Scientist: The target is a CopG family ribbon-helix-helix protein from a Thorarchaeota archaeon, possibly just one domain of it.

Target sequence: MPVVAISMSKEEKAELDALWKEGGFSNRSEVMRHALQSLLSQNRTLEQMRGVVTALVAVELQRGRSEKAQCSEVQHEFAHLITSSLHSHSTMGGCYEIMIVTGDAEDVRMMVKRLRGSKEVVNIHVNFVGG

Starting minibinder: SNEDFYPQLKRAMKNMSPKDQKKLAIIIHDFLKNMYLSDGRKDYAQEMQEGIKVLQAIADDDPNIKKVIDEEMKKLNEVIKRYQ

Computed backbone of the complex, before any changes:
């Protein structure tokens, strides 16, 4: 059985420990496998979309100066897909960028992958409307 | 910018089928609800009220959608009240 070592922040570790101890999981590895399966399912849905699609794409951004550079760059590069956007601030220390995108599924996939790879993105949500 | 959000969204939604308008309204409602629950904050109430205005604009365009939108707005308002 292959073993993988993963580094994480103290806050991430504390949240992981809370999930497995109080969230009905047997151990940290079970939490991680479940999270991976969720991500794989989302990615499979994204990869299966064809033609022109409309989606809600929402990103949770870490507070700070870095959150402005990469997310703004992706939005600029893919501006032709964005039909509407909302920027909202969380008093918990981050912010949300909520976008309605419409375009070819491959372009939407590329935008999502660029956002997912951005360092200031804490979380990303993608929901398809039509296609 | 945020100041342009509703005009842009309204224009986009007017070009959608009634089915897609309804589906988008449900997605927006679910996301806003989850944002408040995940963040645990009442200070998003203004953003939630803006979301309700979007849902109202959709309902005004189609009476058949109105029932679904009214139900989603009631659910959203109950969430807001719980955190006020």
């Amino acid at each position: 059985m292959p073993v993988v070592a993963i580094s994480m922040s103290k806050e991430e570790k504390a949240e992981l420990d809370a999930l497995w101890k109080e969230g009905g999981f047997s151990n940290r590895s079970e939490v991680m496998r479940h999270a991976l399966q969720s991500l794989l399912s989302q990615n499979r849905t994204l990869e299966q979309m064809r033609g022109v699609v409309t989606a809600l794409v929402a990103v949770e951004l870490q507070r700070g100066r870095s959150e402005k550079a990469q997310c703004s760059e992706v939005q600029h590069e893919f501006a032709h897909l964005i039909t509407s956007s909302l920027h909202s601030h969380s008093t918990m220390g981050g912010c949300y960028e909520i976008m309605i995108v419409t375009g070819d599924a491959e372009d939407v996939r590329m935008m999502v992958k660029r956002l997912r790879g951005s360092k200031e993105v804490v979380n990303i949500h993608v929901n398809f409307v039509g296609g | 910018s945020n100041e342009d959000f509703y005009p842009q969204l309204k224009r986009a939604m007017k070009n959608m089928s009634p089915k897609d308008q309804k589906k988008l309204a449900i997605i927006i409602h679910d996301f806003l609800k989850n944002m408040y629950l995940s963040d645990g904050r009442k200070d998003y109430a203004q953003e939630m009220q803006e979301g309700i205005k979007v849902l109202q604009a959709i309902a005004d365009d189609d009476p058949n959608i109105k029932k679904v939108i009214d139900e989603e707005m009631k659910k959203l308002n109950e969430v807001i009240k719980r955190y006020q």

Every structure and binding outcome here is a computed prediction, and none comes from measurement.

The first mutant is N2L+D39E. The binder's Asn2, in a loop, touches target Leu86 and hydrogen-bonds to the His87 backbone, while its Asp39, in helix 2, bonds to target Ser90. What happens?

Colleague: The pair is predicted to be damaging, and the binder has no reliable placement. Leucine cannot make a side-chain hydrogen bond and glutamate may overreach the serine, so either could be responsible.

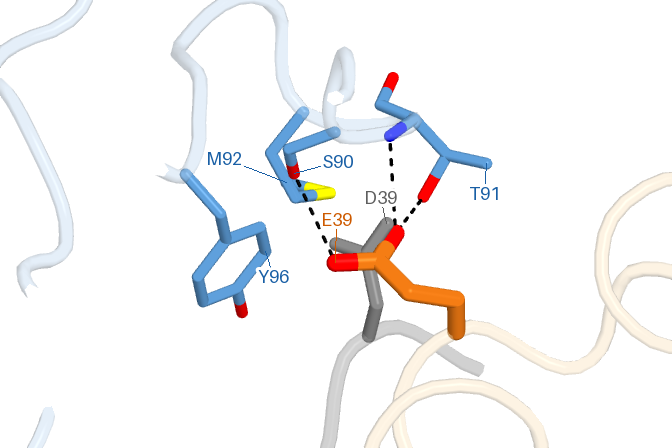
D39E near target Ser90, Thr91 and Tyr96, with the old side chain gray, the new one orange and target residues blue. The close-ups each come from a single predicted structure, whose polar contacts are dashed; only those that persist from model to model count as bonds in the text.

Scientist: What about F5L+R41K? Binder Phe5, in helix 1, lies against target Ser84, Ser85 and Leu86, and the binder's loop residue Arg41 has no lasting contact.

Colleague: This is a poorer predicted binder, with an uncertain position. Leucine may cover that strand less well than a flat ring does, though the lysine could also matter.

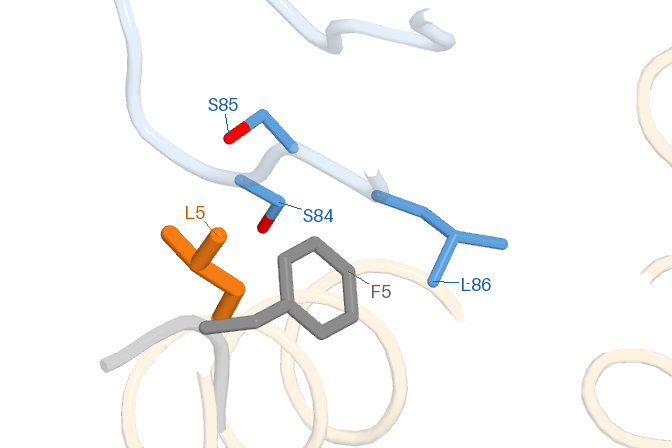
F5L beside target Ser84, Ser85 and Leu86.

Scientist: And N2F alone, replacing the asparagine that meets target Leu86 and His87?

Colleague: It is less likely to bind, by the model, and finds no clear seat. A ring cannot supply the hydrogen bond to the His87 backbone, which the starting design may depend on.

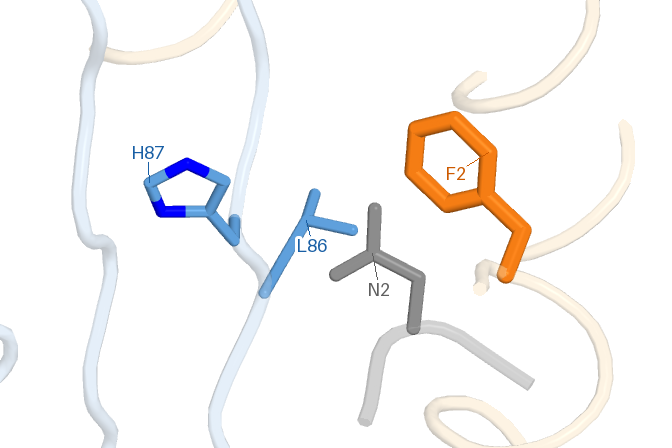
N2F beside target Leu86 and His87.

Scientist: Take D20S+K23W. Both binder residues sit in helix 2 against target Val129, and Lys23 also hydrogen-bonds to its backbone.

Colleague: Together they are predicted to be damaging, leaving no trustworthy arrangement. Serine offers less surface and tryptophan lacks lysine's flexible reach, so either might loosen the hold on that target loop.

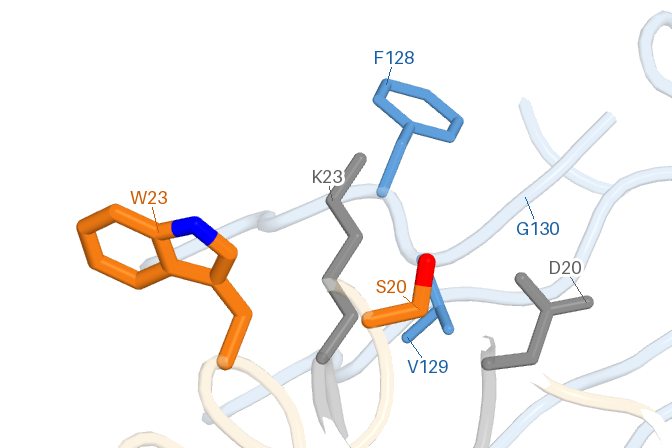
D20S and K23W near target Phe128, Val129 and Gly130.

Scientist: How does R41Q+Y44F fare? Neither binder Arg41 nor Tyr44, in helix 3, touches the target consistently.

Colleague: The model makes it less likely to bind and cannot place it with confidence. A charge and a hydroxyl are removed, but the contacts don't explain the result.

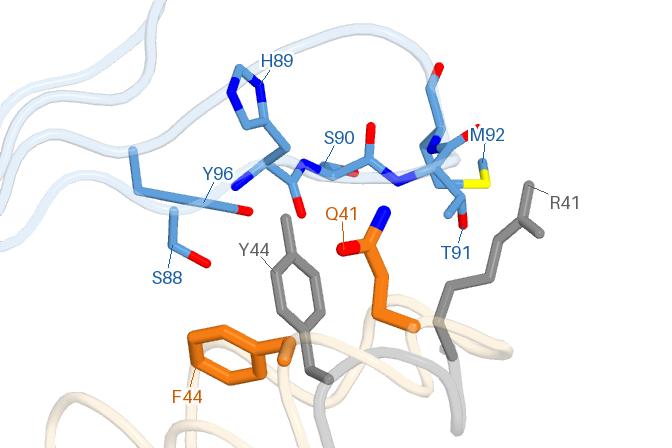
R41Q and Y44F near target Ser88, His89, Ser90 and Tyr96.

Scientist: N2Q+K23W changes the binder residues that bond to the backbones of target His87 and Val129. What is the prediction?

Colleague: A poorer predicted binder, again without a dependable position. Glutamine keeps the amide but holds it farther out, which may spoil the geometry. The tryptophan is an equally plausible cause.

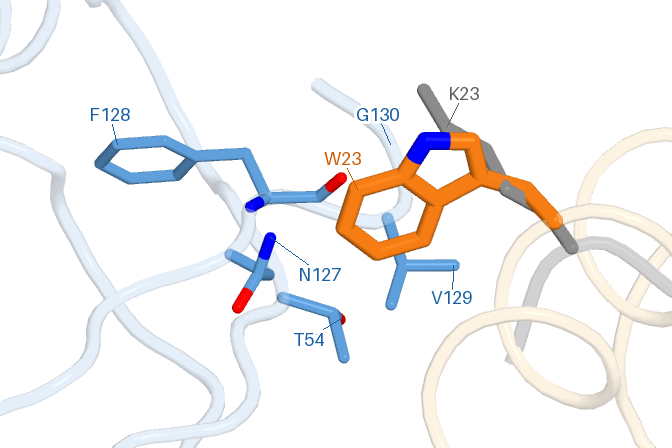
K23W near target Asn127, Phe128 and Val129.

Scientist: Consider L9I+D20E. Binder Leu9, in helix 1, only grazes target Ser84 and Ile100, and Asp20 rests against target Val129.

Colleague: Conservative as they look, the two are predicted to be damaging, and the docking is unresolved. Isoleucine branches close to the backbone and may suit the helix less well, but the longer acid can't be ruled out.

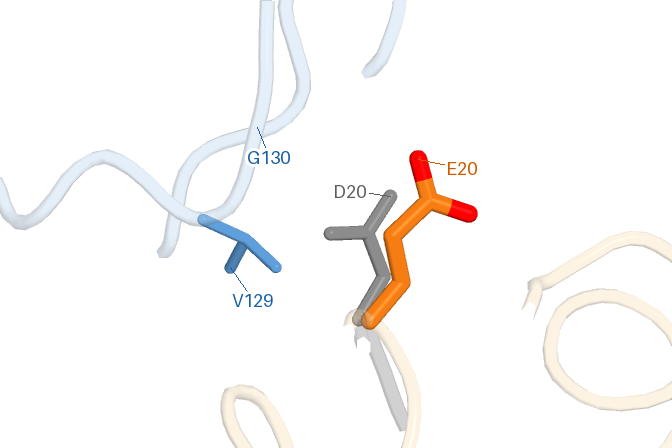
D20E beside target Val129 and Gly130.

Scientist: What of F5G+K23L? That swaps the binder's ring over target Ser84 to Leu86, and its lysine at target Val129.

Colleague: By the model, binding is less likely, and no convincing complex forms. Glycine removes the ring's surface and tends to loosen helices, while leucine cannot make the lysine's hydrogen bond. Both may contribute.

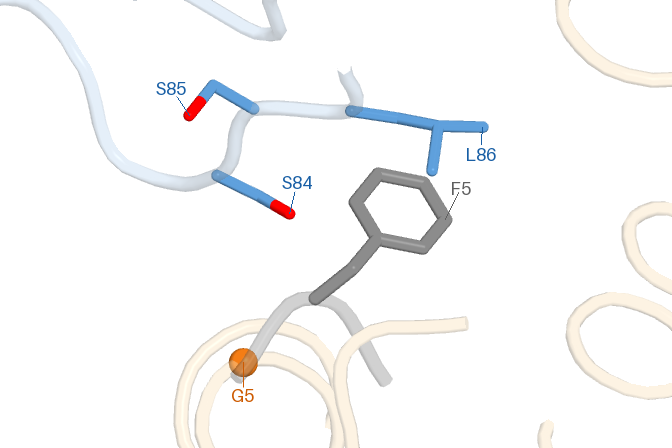
F5G beside target Ser84, Ser85 and Leu86.

Scientist: Then K23S+F31T. Binder Lys23 meets target Val129, and Phe31, in helix 2, covers target Ala58, Ile98 and His125.

Colleague: That makes a poorer predicted binder whose placement is in doubt. Threonine probably leaves a largely nonpolar patch of sheet uncovered, although serine may also fall short of Val129.

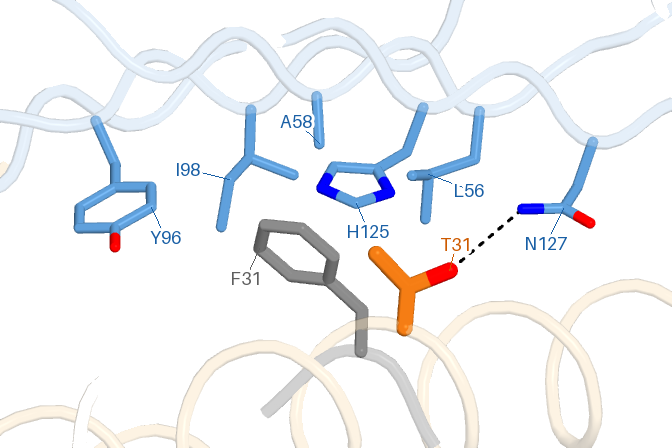
F31T near target Leu56, Ala58, Ile98 and His125.

Scientist: And Q8F+I27E? Binder Gln8, in helix 1, touches target Ser84, and Ile27, in helix 2, sits against target Leu56, Asn127 and Val129.

Colleague: The combination is predicted to be damaging, with no reliable fit. Burying a charge beside leucine and valine is usually costly, and a ring may suit the serine less than an amide does. Their effects can't be separated.

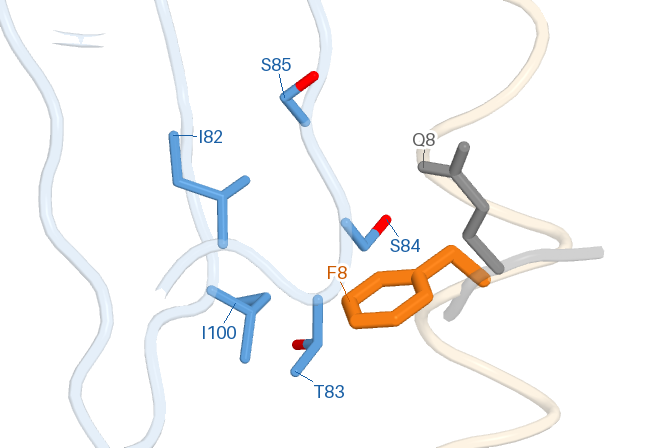
Q8F near target Thr83, Ser84 and Ser85.

Scientist: What does F5D do by itself, where the binder's ring lies along target Ser84, Ser85 and Leu86?

Colleague: It leaves the binder less likely to bind, by the model, and without a definite position. A short, charged side chain presumably cannot replace the ring's broad contact, especially next to Leu86.

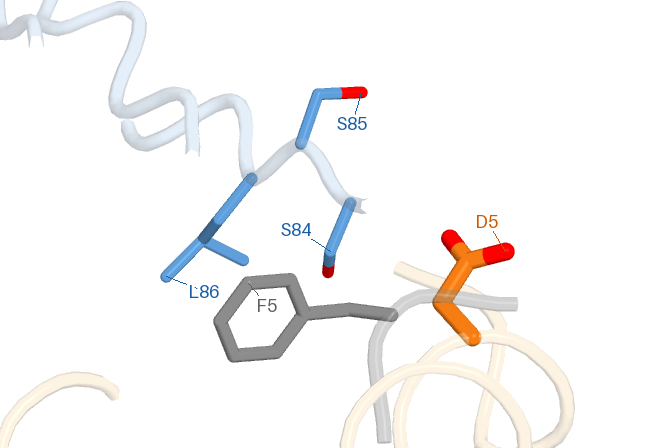
F5D beside target Ser84, Ser85 and Leu86.

Scientist: Now A12T+M73A. Binder Ala12, in helix 1, just brushes target Thr83, and Met73, in helix 4, makes no regular contact.

Colleague: This pair is predicted to be advantageous and becomes the running best. Thr12 hydrogen-bonds to target Thr83, while Ala73 stays off the interface. Binder Met35 gains contact with target Ile98, and Phe5 loses a backbone hydrogen bond to target Ser84. A small hydroxyl plausibly suits this polar strand, but neither mutation is tested alone.

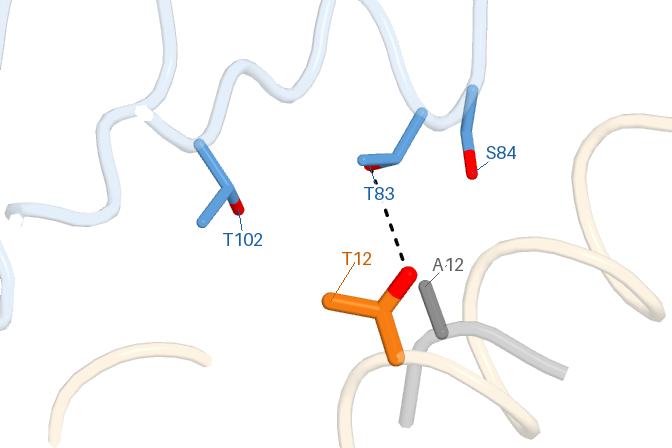
A12T near target Thr83, Ser84 and Thr102.

Scientist: On that background, what about F5L alone? Binder Phe5 still lies against target Ser84, Ser85 and Leu86.

Colleague: It is a far poorer predicted binder, with no credible placement. Taken with the aspartate and glycine mutants, this suggests that the position needs the ring's size and flat shape, beyond simply being nonpolar.

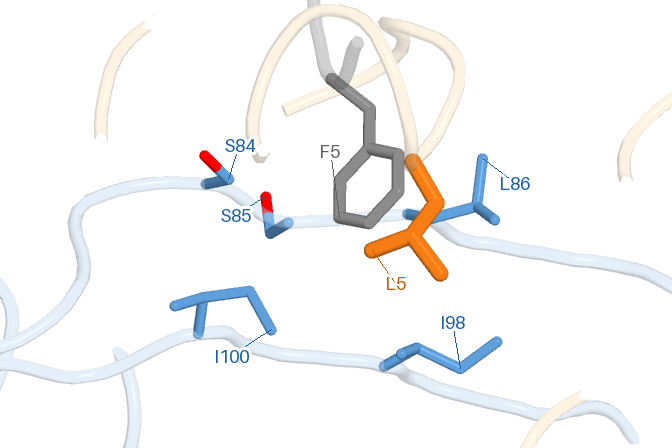
F5L near target Ser84, Leu86, Ile98 and Ile100.

Scientist: How about D30E+N64D? Binder Asp30, in helix 2, and Asn64, in helix 4, both lack steady contact with the target.

Colleague: The mutant is more likely to bind, by the model, so both mutations carry forward. Neither new residue engages the target. Elsewhere, binder Phe5 regains its backbone bond to target Ser84 as Leu9 loses one, Arg41 bonds to the target His89 backbone, and Tyr44 leaves target Ser90. The effect may be indirect, perhaps through helix stability.

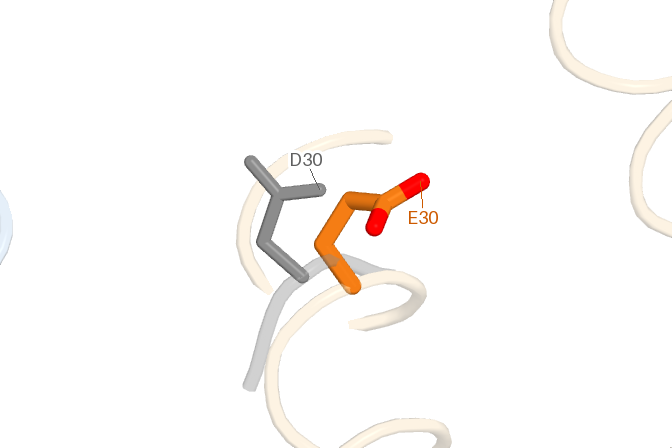
D30E, with no target residue close enough to be drawn.

Scientist: Take E3T+L24H. Binder Glu3, in a loop, has no lasting contact, while Leu24, in helix 2, nestles against target Thr54, Ile100 and Val129.

Colleague: The change is predicted to be damaging, and the binder shifts. Thr3 holds nothing, while His24 touches target Leu56 and hydrogen-bonds to target Asn127. Binder Gln8 moves from target Ser84 to Thr83, Thr12 loses its bond to Thr83, and Met16 leaves target Thr54. Polar histidine may fit leucine's greasy site badly, though E3T could share the blame.

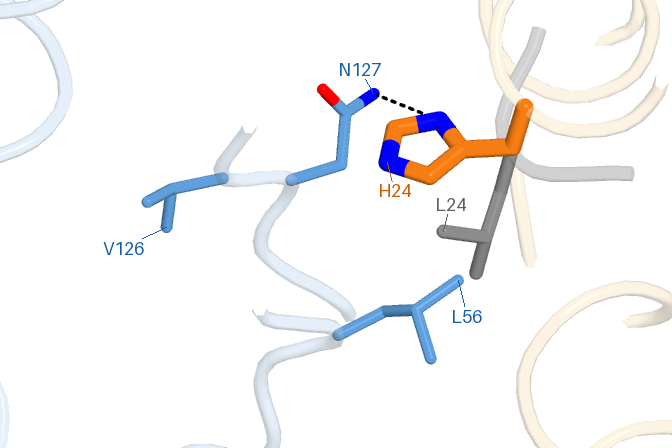
L24H near target Leu56, Val126 and Asn127.

Scientist: And A25L? Binder Ala25, in helix 2, has no consistent contact with the target.

Colleague: It gives a better predicted binder and the new running best. Leu25 doesn't engage the target either, but binder Ile27 picks up target Val129, and the backbone bond to target Ser84 passes from Phe5 to Leu9. Leucine may firm up the binder's own packing, though the contacts don't establish that.

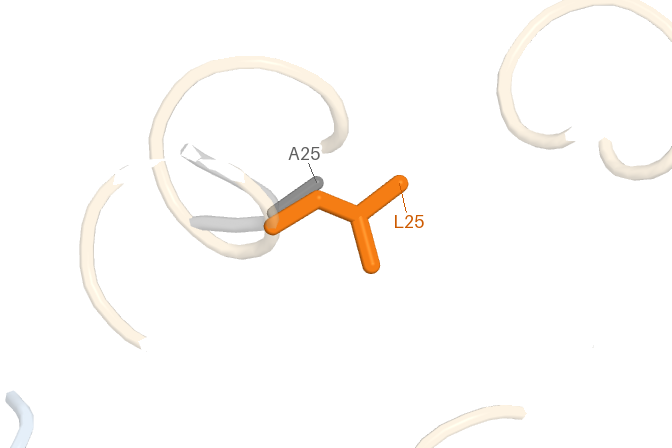
A25L, with no target residue close enough to be drawn.

Scientist: What about S38K? Binder Ser38, in helix 2, only skims target Tyr96.

Colleague: By the model, it is less likely to bind. Yet Lys38 forms a salt bridge with target Glu60, and binder Asn2 gains contact with target His87. Those gains don't explain the outcome, though an exposed salt bridge often earns little, because water competes for both charges.

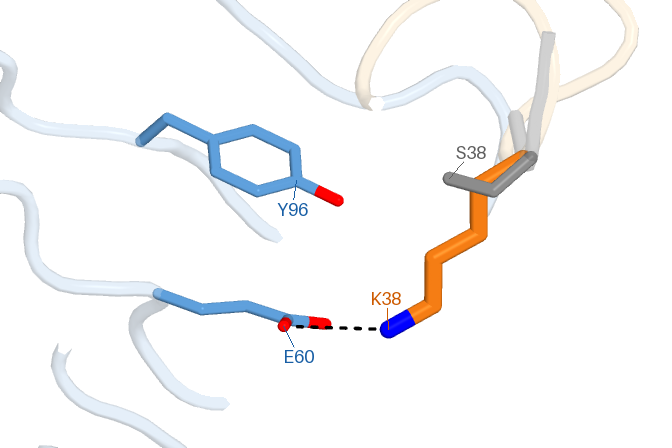
S38K beside target Glu60 and Tyr96.

Scientist: And H29F+S38K? Binder His29, in helix 2, has no steady contact, and Ser38 is again just within reach of target Tyr96.

Colleague: Together they are predicted to be advantageous, and both are kept. Phe29 stays off the interface, and Lys38 only grazes target Glu60 and Tyr96. Binder Gln8 gains hydrogen bonds to target Ser84 and the Ser85 backbone, and Thr12 gains one to the target Thr83 backbone. Binder Asn2 lets go of target Leu86 and the His87 backbone, and Phe5 leaves target Ile100. Since S38K alone does worse, Phe29 appears to make the difference, perhaps by adjusting how the helices sit, although it is never tested without the lysine.

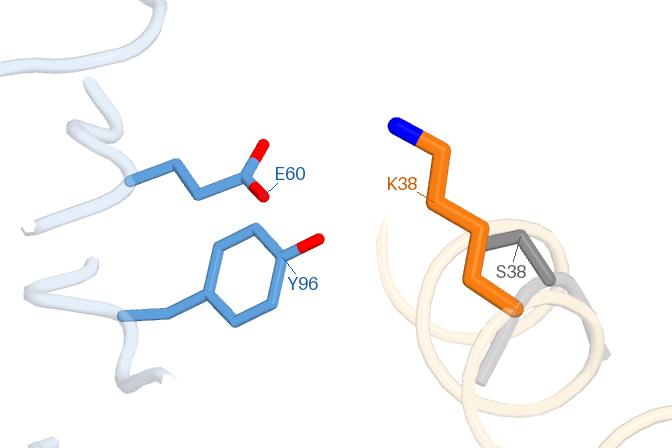
S38K near target Glu60 and Tyr96.

Scientist: Which design is best overall?

Colleague: That one, carrying A12T+A25L+H29F+D30E+S38K+N64D+M73A. It is a far better predicted binder than the start, with a confidently modelled interface.

Final sequence: SNEDFYPQLKRTMKNMSPKDQKKLLIIIFEFLKNMYLKDGRKDYAQEMQEGIKVLQAIADDDPDIKKVIDEEAKKLNEVIKRYQ

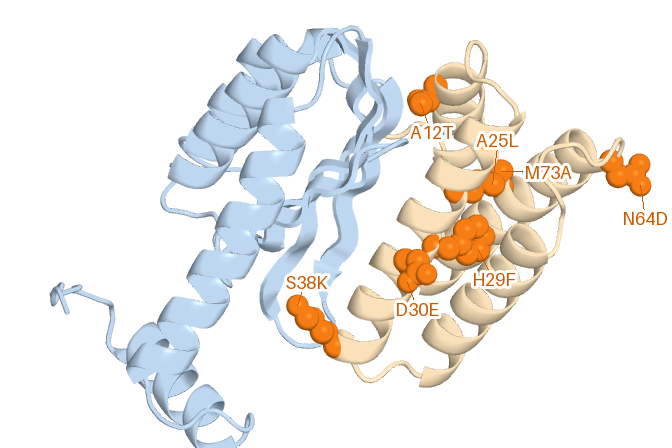
The whole final complex, with the target pale blue, the binder pale orange and side chains that differ from the start as orange spheres.

Scientist: So what does this target want from a binder?

Colleague: The predictions favor nonpolar cover for its sheet, with hydrogen bonds along the polar strand from Thr83 onward. In binder helix 1, that means an aromatic ring at position 5 over target Ser84 to Leu86, the best-supported requirement. Neutral polar side chains at 8 and 12 bond to target Thr83 through Ser85, helped by the backbone of binder Leu9.

In binder helix 2, they favor hydrophobic Leu24, Ile27, Ile28 and Phe31, which between them cover target Leu56, Ala58, Ile98, Ile100 and Val129. Binder Met16, Asp20 and Lys23 also gather around Val129, Met35 lies against target Tyr96, and the short acid Asp39 bonds to target Ser90 and Thr91. At the binder's far end, Ile80 meets target Leu86, while Tyr83 and Gln84 bond to the backbones of target His89 and His87. These preferences rest on modelled contacts and, at most, paired mutations.

The predictions argue against shrinking binder Phe5 and, less firmly, against polar or charged residues at 24, 27 and 31. They give no reason to chase a salt bridge to target Glu60 for its own sake. They do favor attention to positions off the interface, where leucine at 25 and probably phenylalanine at 29 improve predicted binding without any steady contact of their own.